Nanobody mutations against a Peptostreptococcus DUF1659 protein

The target is a DUF1659 domain-containing protein from Peptostreptococcus.

Target sequence: MAAIEKTSLKLRLENGVDKNNKKKYATVVVNRINPQVGVEDLQAIGRAVAGLQTLNLVDMSRVETKAI

Starting nanobody, numbered sequentially along the chain: EVQLVESGGGLVQPGGSLTLSCAASGFTASKYIVAWYRQAPGKKRELVAGILAIGPEFYMDSVKGRFTISRDNAKNSVYLQMNSLRAEDTAVYYCATDPDAGGPYILARYDKLLWGQGTLVTVSS

Computed backbone of the complex, before any changes:
């Protein structure tokens, strides 16, 4: 049996600027994504989640954890 | 007629727990993204957590590990279990959906969200 994988999608959202005029960010994490999901479906999940709020989406990352 | 009703808010001590409920009527909640938002006085309403039609849940980083969202399809309801509550969690909590965006990956539109009436959560010693 292959090692168990956990797959998450991390969205980074632009959340204004701080007092020093440096950009602030907020993060959304989508947990327990099927590790077999394709790129197009993962992007669709990310866009659906991003559409639920008004901050600009900066990037999306697939995050995987494997047992050793 | 699509309707959402929040309940379960109240006053709790820091470190305490509450379970919020979002009862849906007029649509099958499991076919839509349902999300929880909160609004503290003087602040913008912000996304807290949500659950996709196909099952994965998502959380803003500020609540990850403390809040858990779930569905009960038999009751057409979505729940937000809030643990390890902090003073900054004080807000009116709303659940929301986009009734025109049914389906597993349909792009929801924030400015078209249907909101419930809200339920107040106060975290204070």
């Amino acid at each position: 049996m292959a090692a168990i994988e956990k797959t998450s999608l991390k969205l980074r959202l632009e959340n204004g600027v701080d007092k020093n005029n440096k950009k602030k960010y907020a993060t959304v994490v989508v947990n327990r994504i099927n590790p077999q999901v394709g790129v197009e479906d993962l992007q669709a999940i990310g866009r659906a989640v991003a559409g639920l709020q008004t901050l600009n989406l900066v990037d999306m990352s697939r995050v995987e954890t494997k047992a050793i | 007629e699509v309707q959402l009703v929040e309940s379960g808010g109240g006053l709790v001590q820091p470190g305490g727990s509450l379970t919020l409920s979002c009862a849906a009527s007029g649509f099958t909640a499991s076919k839509y993204i349902v999300a929880w938002y909160r609004q503290a006085p003087g602040k913008k309403r912000e996304l807290v957590a949500g659950i996709l039609a196909i099952g994965p849940e998502f959380y803003m980083d500020s609540v990850k590990g403390r809040f858990t969202i779930s569905r009960d399809n038999a009751k057409n309801s979505v729940y937000l279990q809030m643990n390890s509550l902090r003073a900054e969690d004080t807000a009116v909590y709303y659940c929301a959906t986009d009734p025109d965006a049914g389906g597993p990956y349909i792009l929801a539109r924030y400015d078209k969200l249907l909101w419930g009436q809200g339920t107040l959560v106060t975290v204070s010693s």

All structures are predicted, and each mutation's effect comes from comparing computed interfaces, with nothing measured.

The first mutant, L113Y in the binder's CDR3 loop, ranks lower than the starting sequence. Leu113 only grazes target Leu52, yet with tyrosine there the complex cannot be modelled reliably. The larger ring may be hard to accommodate, and the start remains the parent sequence.

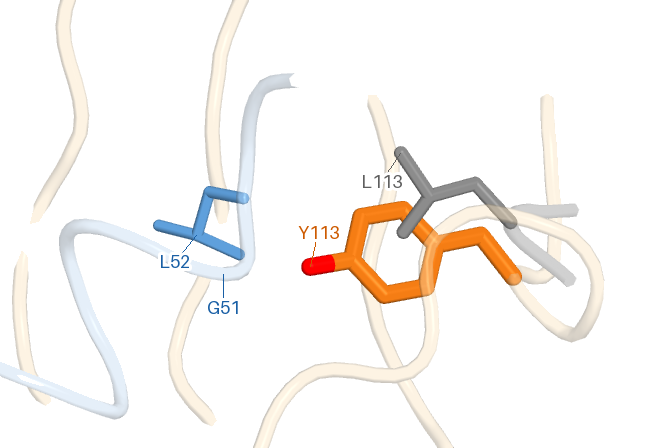
L113Y near target Gly51 and Leu52, with the old side chain gray, the new one orange and target residues blue. Each close-up shows one of several predicted models, with close polar atoms joined by dashes; the text goes by what most predictions agree on, which may be fewer bonds.

A108P, also in CDR3, is predicted to boost binding. Alanine touches target Leu52, whereas proline reaches both Leu52 and Ala48, one helical turn apart. Its ring plausibly covers more nonpolar surface while stiffening the loop. Although binder Ile33 loses contact with target Leu52, and binder Tyr105 with target Ile45, this mutant becomes the parent sequence.

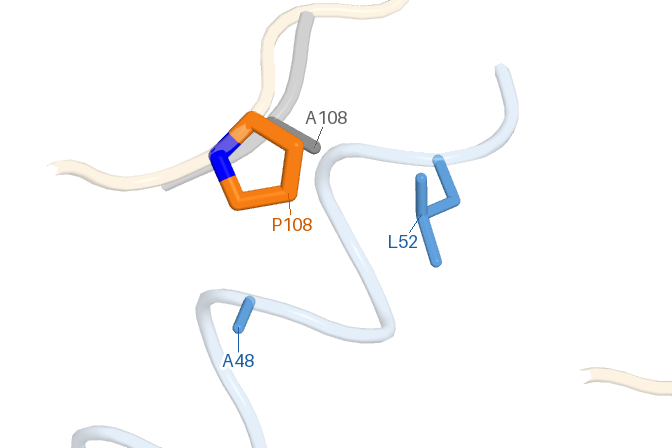
A108P beside target Ala48 and Leu52.

In CDR2, P56A leaves the ranking about the same. Proline rests against target Val30, while alanine meets target Ile33 and binder Leu52 takes up Val30. Binder Tyr59 and Asp61 also lose their backbone hydrogen bonds to target Val29 and Thr27, which may offset any benefit. The mutation is not carried forward.

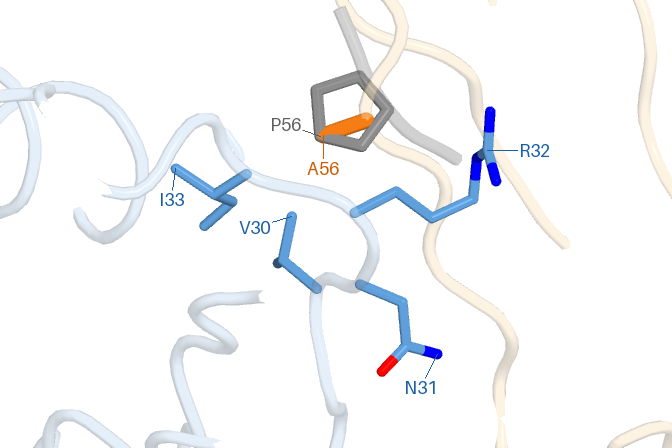
P56A with target Val30, Asn31, Arg32 and Ile33.

The CDR2 mutant F58D is a far poorer predicted binder. Phe58 lies against target Val28, Val30, Val49 and Leu52, a hydrophobic patch spanning strand and helix. Aspartate yields no dependable model of the complex, probably because burying a charge without a partner is costly.

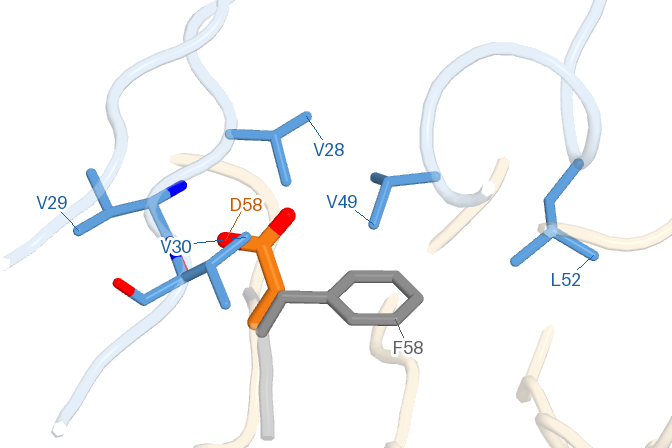
F58D laid onto the earlier design's pose, with target Val28, Val30, Val49 and Leu52.

F58S, at the same site, is disfavored by the calculation. The binder's placement is again uncertain, so no new contacts can be assigned. Serine is uncharged, but its hydroxyl would likely find few hydrogen-bond partners among the nonpolar side chains that surround the phenylalanine ring.

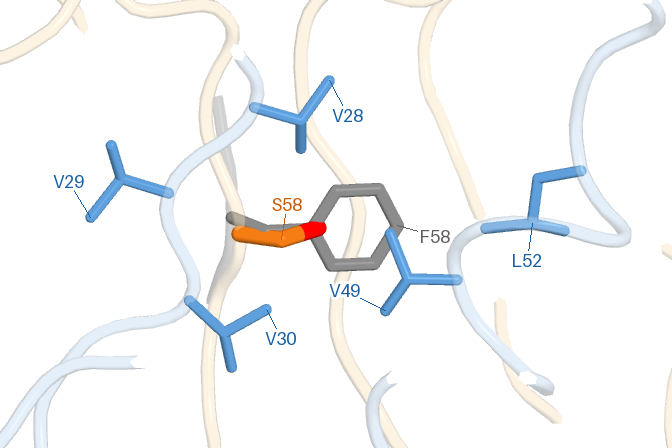
F58S facing target Val28, Val30, Val49 and Leu52.

With L107E in CDR3, predicted binding is essentially unchanged. Leucine contacts target Arg47 and Ala48; glutamate keeps only Arg47 and, despite the opposite charges, forms no salt bridge. Binder Ile33 gains target Leu52, and binder Tyr105 gains target Asp41 and Ile45, but binder Tyr59 and Asp61 lose their backbone bonds to the target strand. These shifts may cancel, and the parent sequence stays.

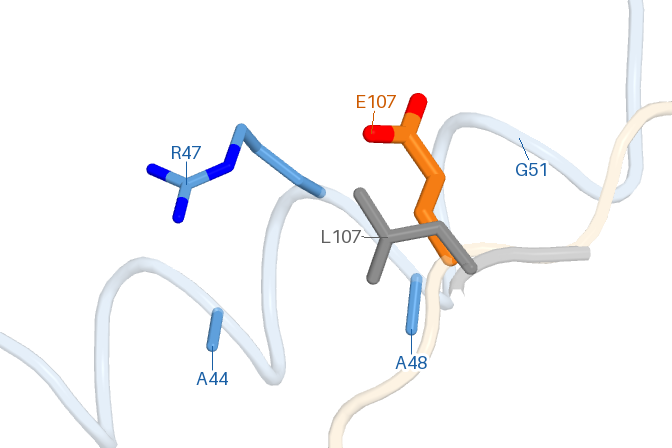
L107E alongside target Ala44, Arg47, Ala48 and Gly51.

P108M is predicted to bind more weakly than the parent sequence. Proline fits against target Ala48 and Leu52, while the methionine mutant has no trustworthy binding geometry. Since methionine is also nonpolar, the result suggests that compactness or rigidity matters here beyond hydrophobicity.

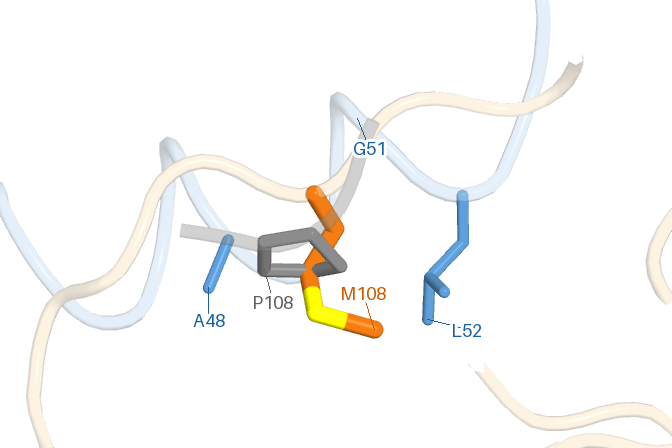
P108M near target Ala48, Gly51 and Leu52.

The calculation strongly disfavors A35V in CDR1. Ala35 makes only glancing contact with target Leu52, and with valine the binder cannot be placed with confidence. So slight a contact does not explain the size of the effect, though a branched side chain might crowd neighboring binder residues.

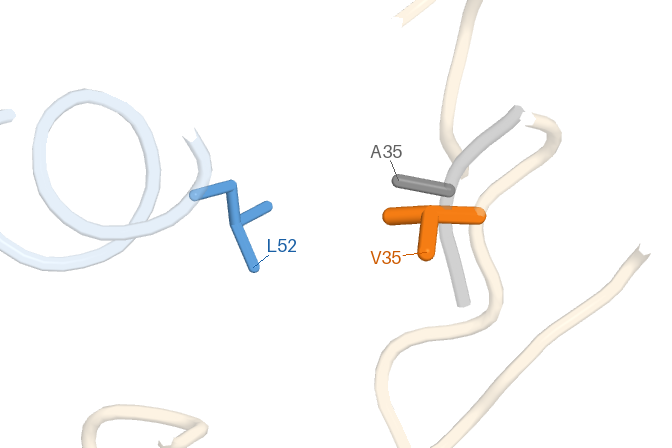
A35V next to target Leu52.

Back in CDR3, P108K ranks lower. It puts a long, charged side chain where proline meets target Ala48 and Leu52. No reliable arrangement emerges, but lysine's flexibility and charge both seem ill suited to this nonpolar face of the helix.

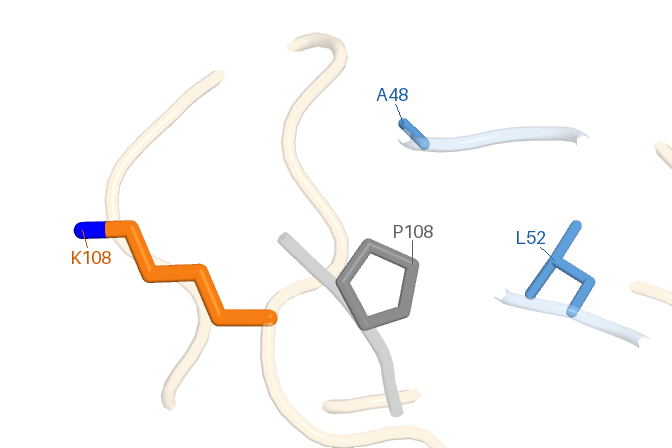
P108K opposite target Ala48 and Leu52.

F58A in CDR2 is a better predicted binder and becomes the parent sequence. Alanine retains the contacts with target Val30 and Val49 while giving up Val28 and Leu52. Meanwhile, binder Ile33 gains target Ala48 and Leu52, and binder Leu47 also reaches target Leu52. Removing the ring may let these neighbors settle closer. Taken with aspartate and serine, the result suggests that a small side chain helps here provided it is nonpolar.

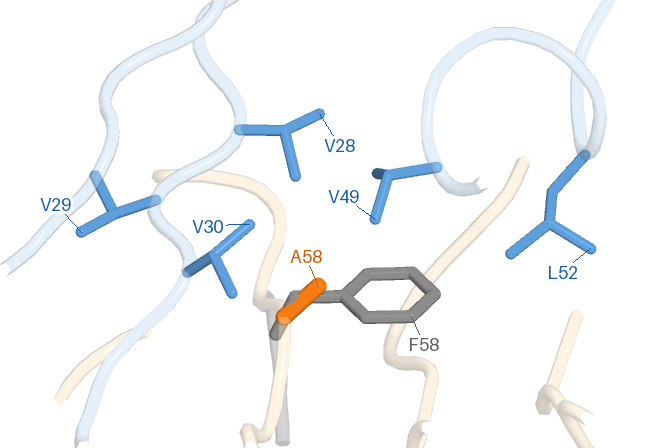
F58A among target Val28, Val30, Val49 and Leu52.

P56A, now made in the presence of Ala58, is predicted to bind far more tightly and is carried forward. In this parent sequence proline leans on target Ile33, whereas alanine only brushes the target from Val30 to Ile33. Binder Ala58 loses target Val30, and binder Tyr105 loses a hydrogen bond to target Asp41, so the contacts do not explain the gain. Releasing proline's backbone constraint may help once the nearby phenylalanine is gone. The same mutation was neutral beside Phe58, showing how an effect can depend on the surrounding sequence.

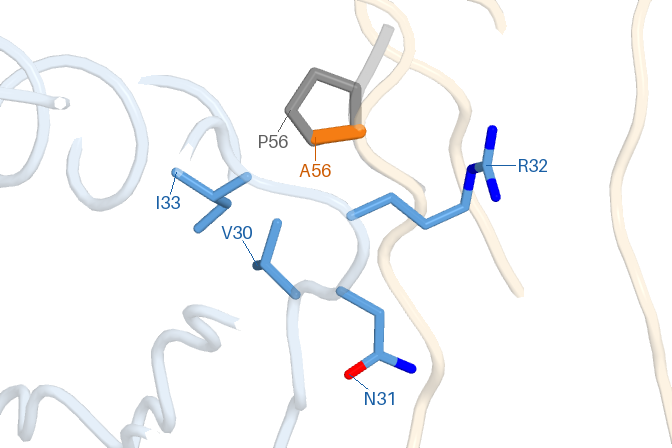
P56A beside the target segment from Val30 to Ile33.

Next along CDR2, E57T is predicted to diminish binding. Glutamate makes a backbone hydrogen bond with target Asn31, and its side chain lies along target Arg32 and forms a salt bridge with it. Threonine preserves only the backbone bond, which points to the lost arginine interaction as the likely cost.

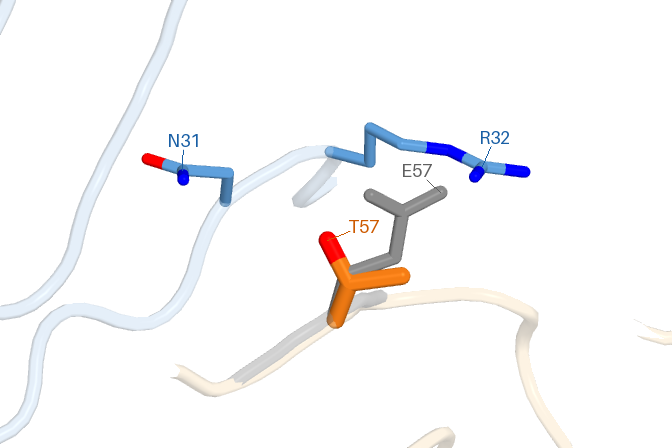
E57T with target Asn31 and Arg32.

L107R in CDR3 is favored by the calculation and joins the parent sequence. Arginine keeps leucine's contacts with target Arg47 and Ala48 and extends to Gly51, while binder Ala35 comes against target Leu52. Because glutamate was neutral earlier and arginine sits beside another positive residue, reach along the helix is a likelier explanation than charge pairing.

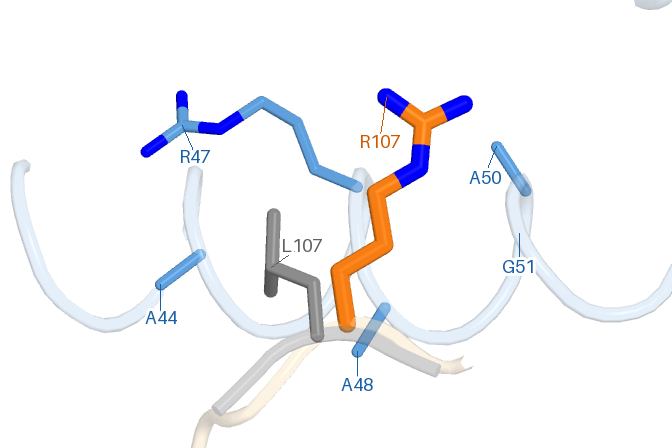
L107R along target Ala44, Arg47, Ala48, Ala50 and Gly51.

The neighboring mutation P108G gives a poorer predicted binder. Proline now covers target Ala48, Gly51 and Leu52, and glycine exchanges this for a backbone hydrogen bond with Ala48. Binder Ala35 also loses target Leu52, and binder Arg107 loses target Gly51. The new bond apparently cannot make up for reduced packing and a looser loop.

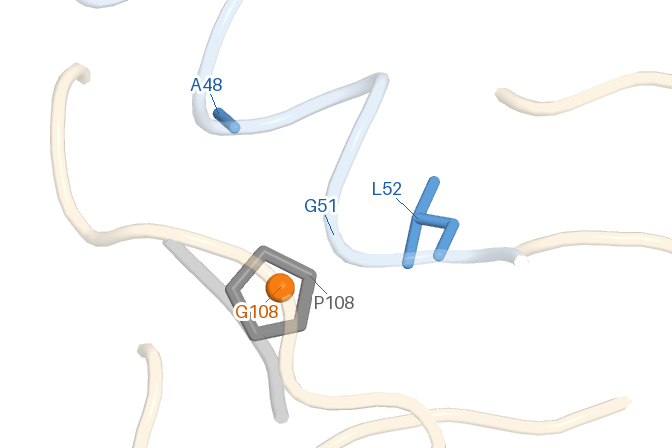
P108G beside target Ala48, Gly51 and Leu52.

L52Q, in the binder's CDR2, ranks about level with the parent sequence and is not kept. Leucine touches target Ile45 and Val49; glutamine instead hydrogen-bonds to the backbone of Ile45, and binder Ile33 loses target Ala48. The polar bond seems roughly to compensate for the lost nonpolar contact.

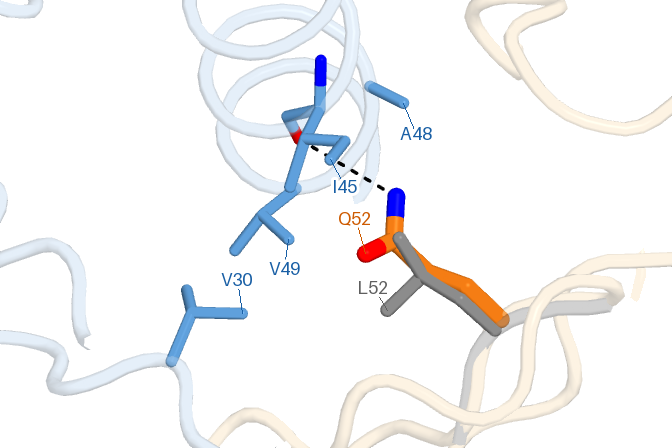
Binder L52Q with target Val30, Ile45, Ala48 and Val49.

D100E in CDR3 makes no appreciable difference to predicted binding. Neither aspartate nor glutamate holds a consistent contact with the target. Lengthening the side chain by one carbon while keeping its charge presumably leaves the interface undisturbed, and the parent sequence retains Asp100.

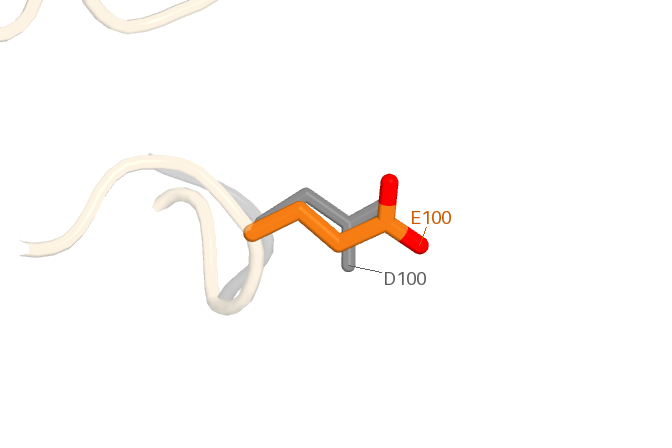
D100E in the binder, with no target residue close enough to be drawn.

Returning to CDR2, the L52I mutant is predicted to bind more weakly. Isoleucine keeps target Val49 but loses Ile45, although binder Ala56 gains contact with target Ile33. Leucine and glutamine both engage target Ile45, so branching close to the backbone may deny isoleucine a useful reach.

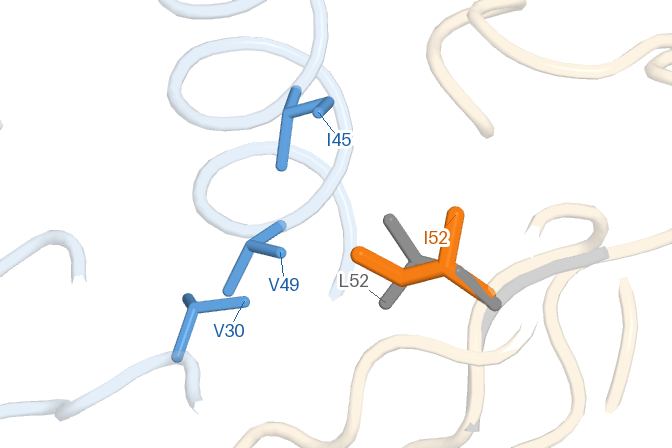
Binder L52I with target Val30, Ile45 and Val49.

A56G, in the same loop, is disfavored by the calculation. Alanine skims target Val30, Asn31, Arg32 and Ile33, whereas glycine keeps only faint contact with Asn31 and Arg32, and binder Leu52 picks up target Val30. Such light contacts say little about the cause. Since alanine outranks both proline and glycine when Ala58 is present, the loop may need a backbone that is neither locked nor too flexible.

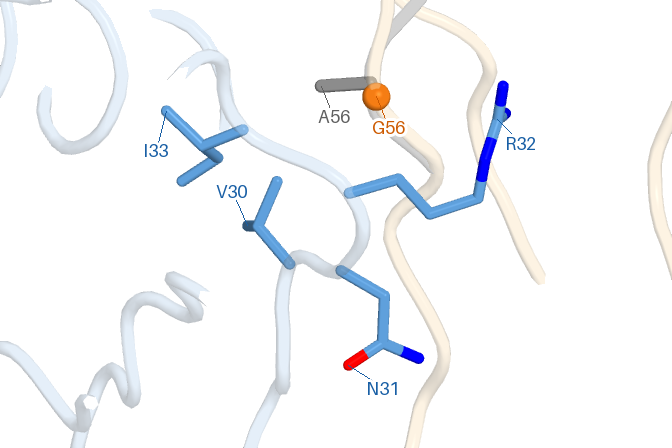
A56G near target Val30, Asn31, Arg32 and Ile33.

Y110F in CDR3 ranks on a par with the parent sequence and is not adopted. Both residues make a backbone hydrogen bond with target Gly51 and lie against target Leu52, Gln53 and Thr54. Phenylalanine differs from tyrosine only in lacking the hydroxyl, so the ring and backbone appear to do the work here.

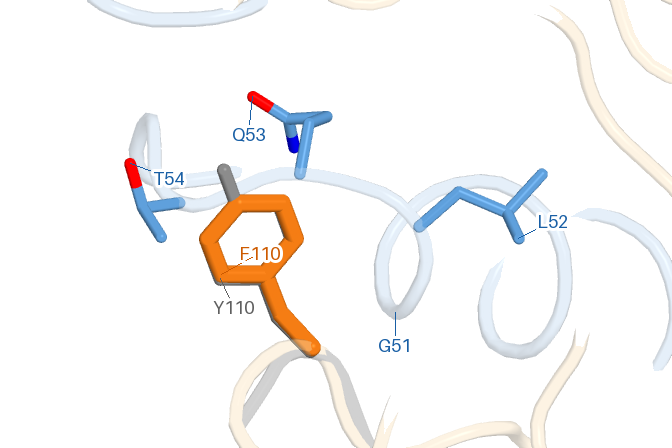
Y110F with target Gly51, Leu52, Gln53 and Thr54.

The best design overall carries P56A, F58A, L107R and A108P. It ranks far higher than the starting nanobody, and its interface is modelled with confidence.

Final sequence: EVQLVESGGGLVQPGGSLTLSCAASGFTASKYIVAWYRQAPGKKRELVAGILAIGAEAYMDSVKGRFTISRDNAKNSVYLQMNSLRAEDTAVYYCATDPDAGGPYIRPRYDKLLWGQGTLVTVSS

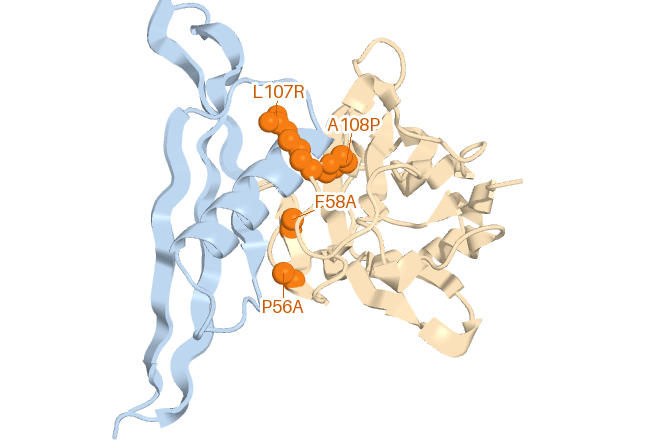
The whole final complex, with the target pale blue, the binder pale orange and the side chains that differ from the start as orange spheres.

Against this target, the predictions favor a binder that pairs with a strand while covering the adjacent helix. Along the strand, binder Glu57, Tyr59 and Asp61 make backbone hydrogen bonds with target Asn31, Val29 and Thr27, and Glu57 adds a salt bridge to target Arg32 that appears worth keeping. On either side of that glutamate, alanine is the preferred residue among those tried, with the gain at position 56 appearing only once position 58 is also alanine.

On the helix, target Leu52 is surrounded by binder Ile33, Ala35, Leu47, Pro108 and Tyr110, while binder Tyr37 hydrogen-bonds to its backbone. The calculation favors a compact, rigid proline at binder position 108 and a long arginine at 107, and it accepts either tyrosine or phenylalanine at 110. Binder position 52 seems to need a side chain that reaches target Ile45, as leucine and glutamine do.

The binder substitutions to avoid, according to the predictions, are added bulk at 35 or 113, a polar or charged group at 58, a long flexible side chain at 108, glycine at 56 or 108, isoleucine at 52, and a replacement at 57 that gives up the salt bridge.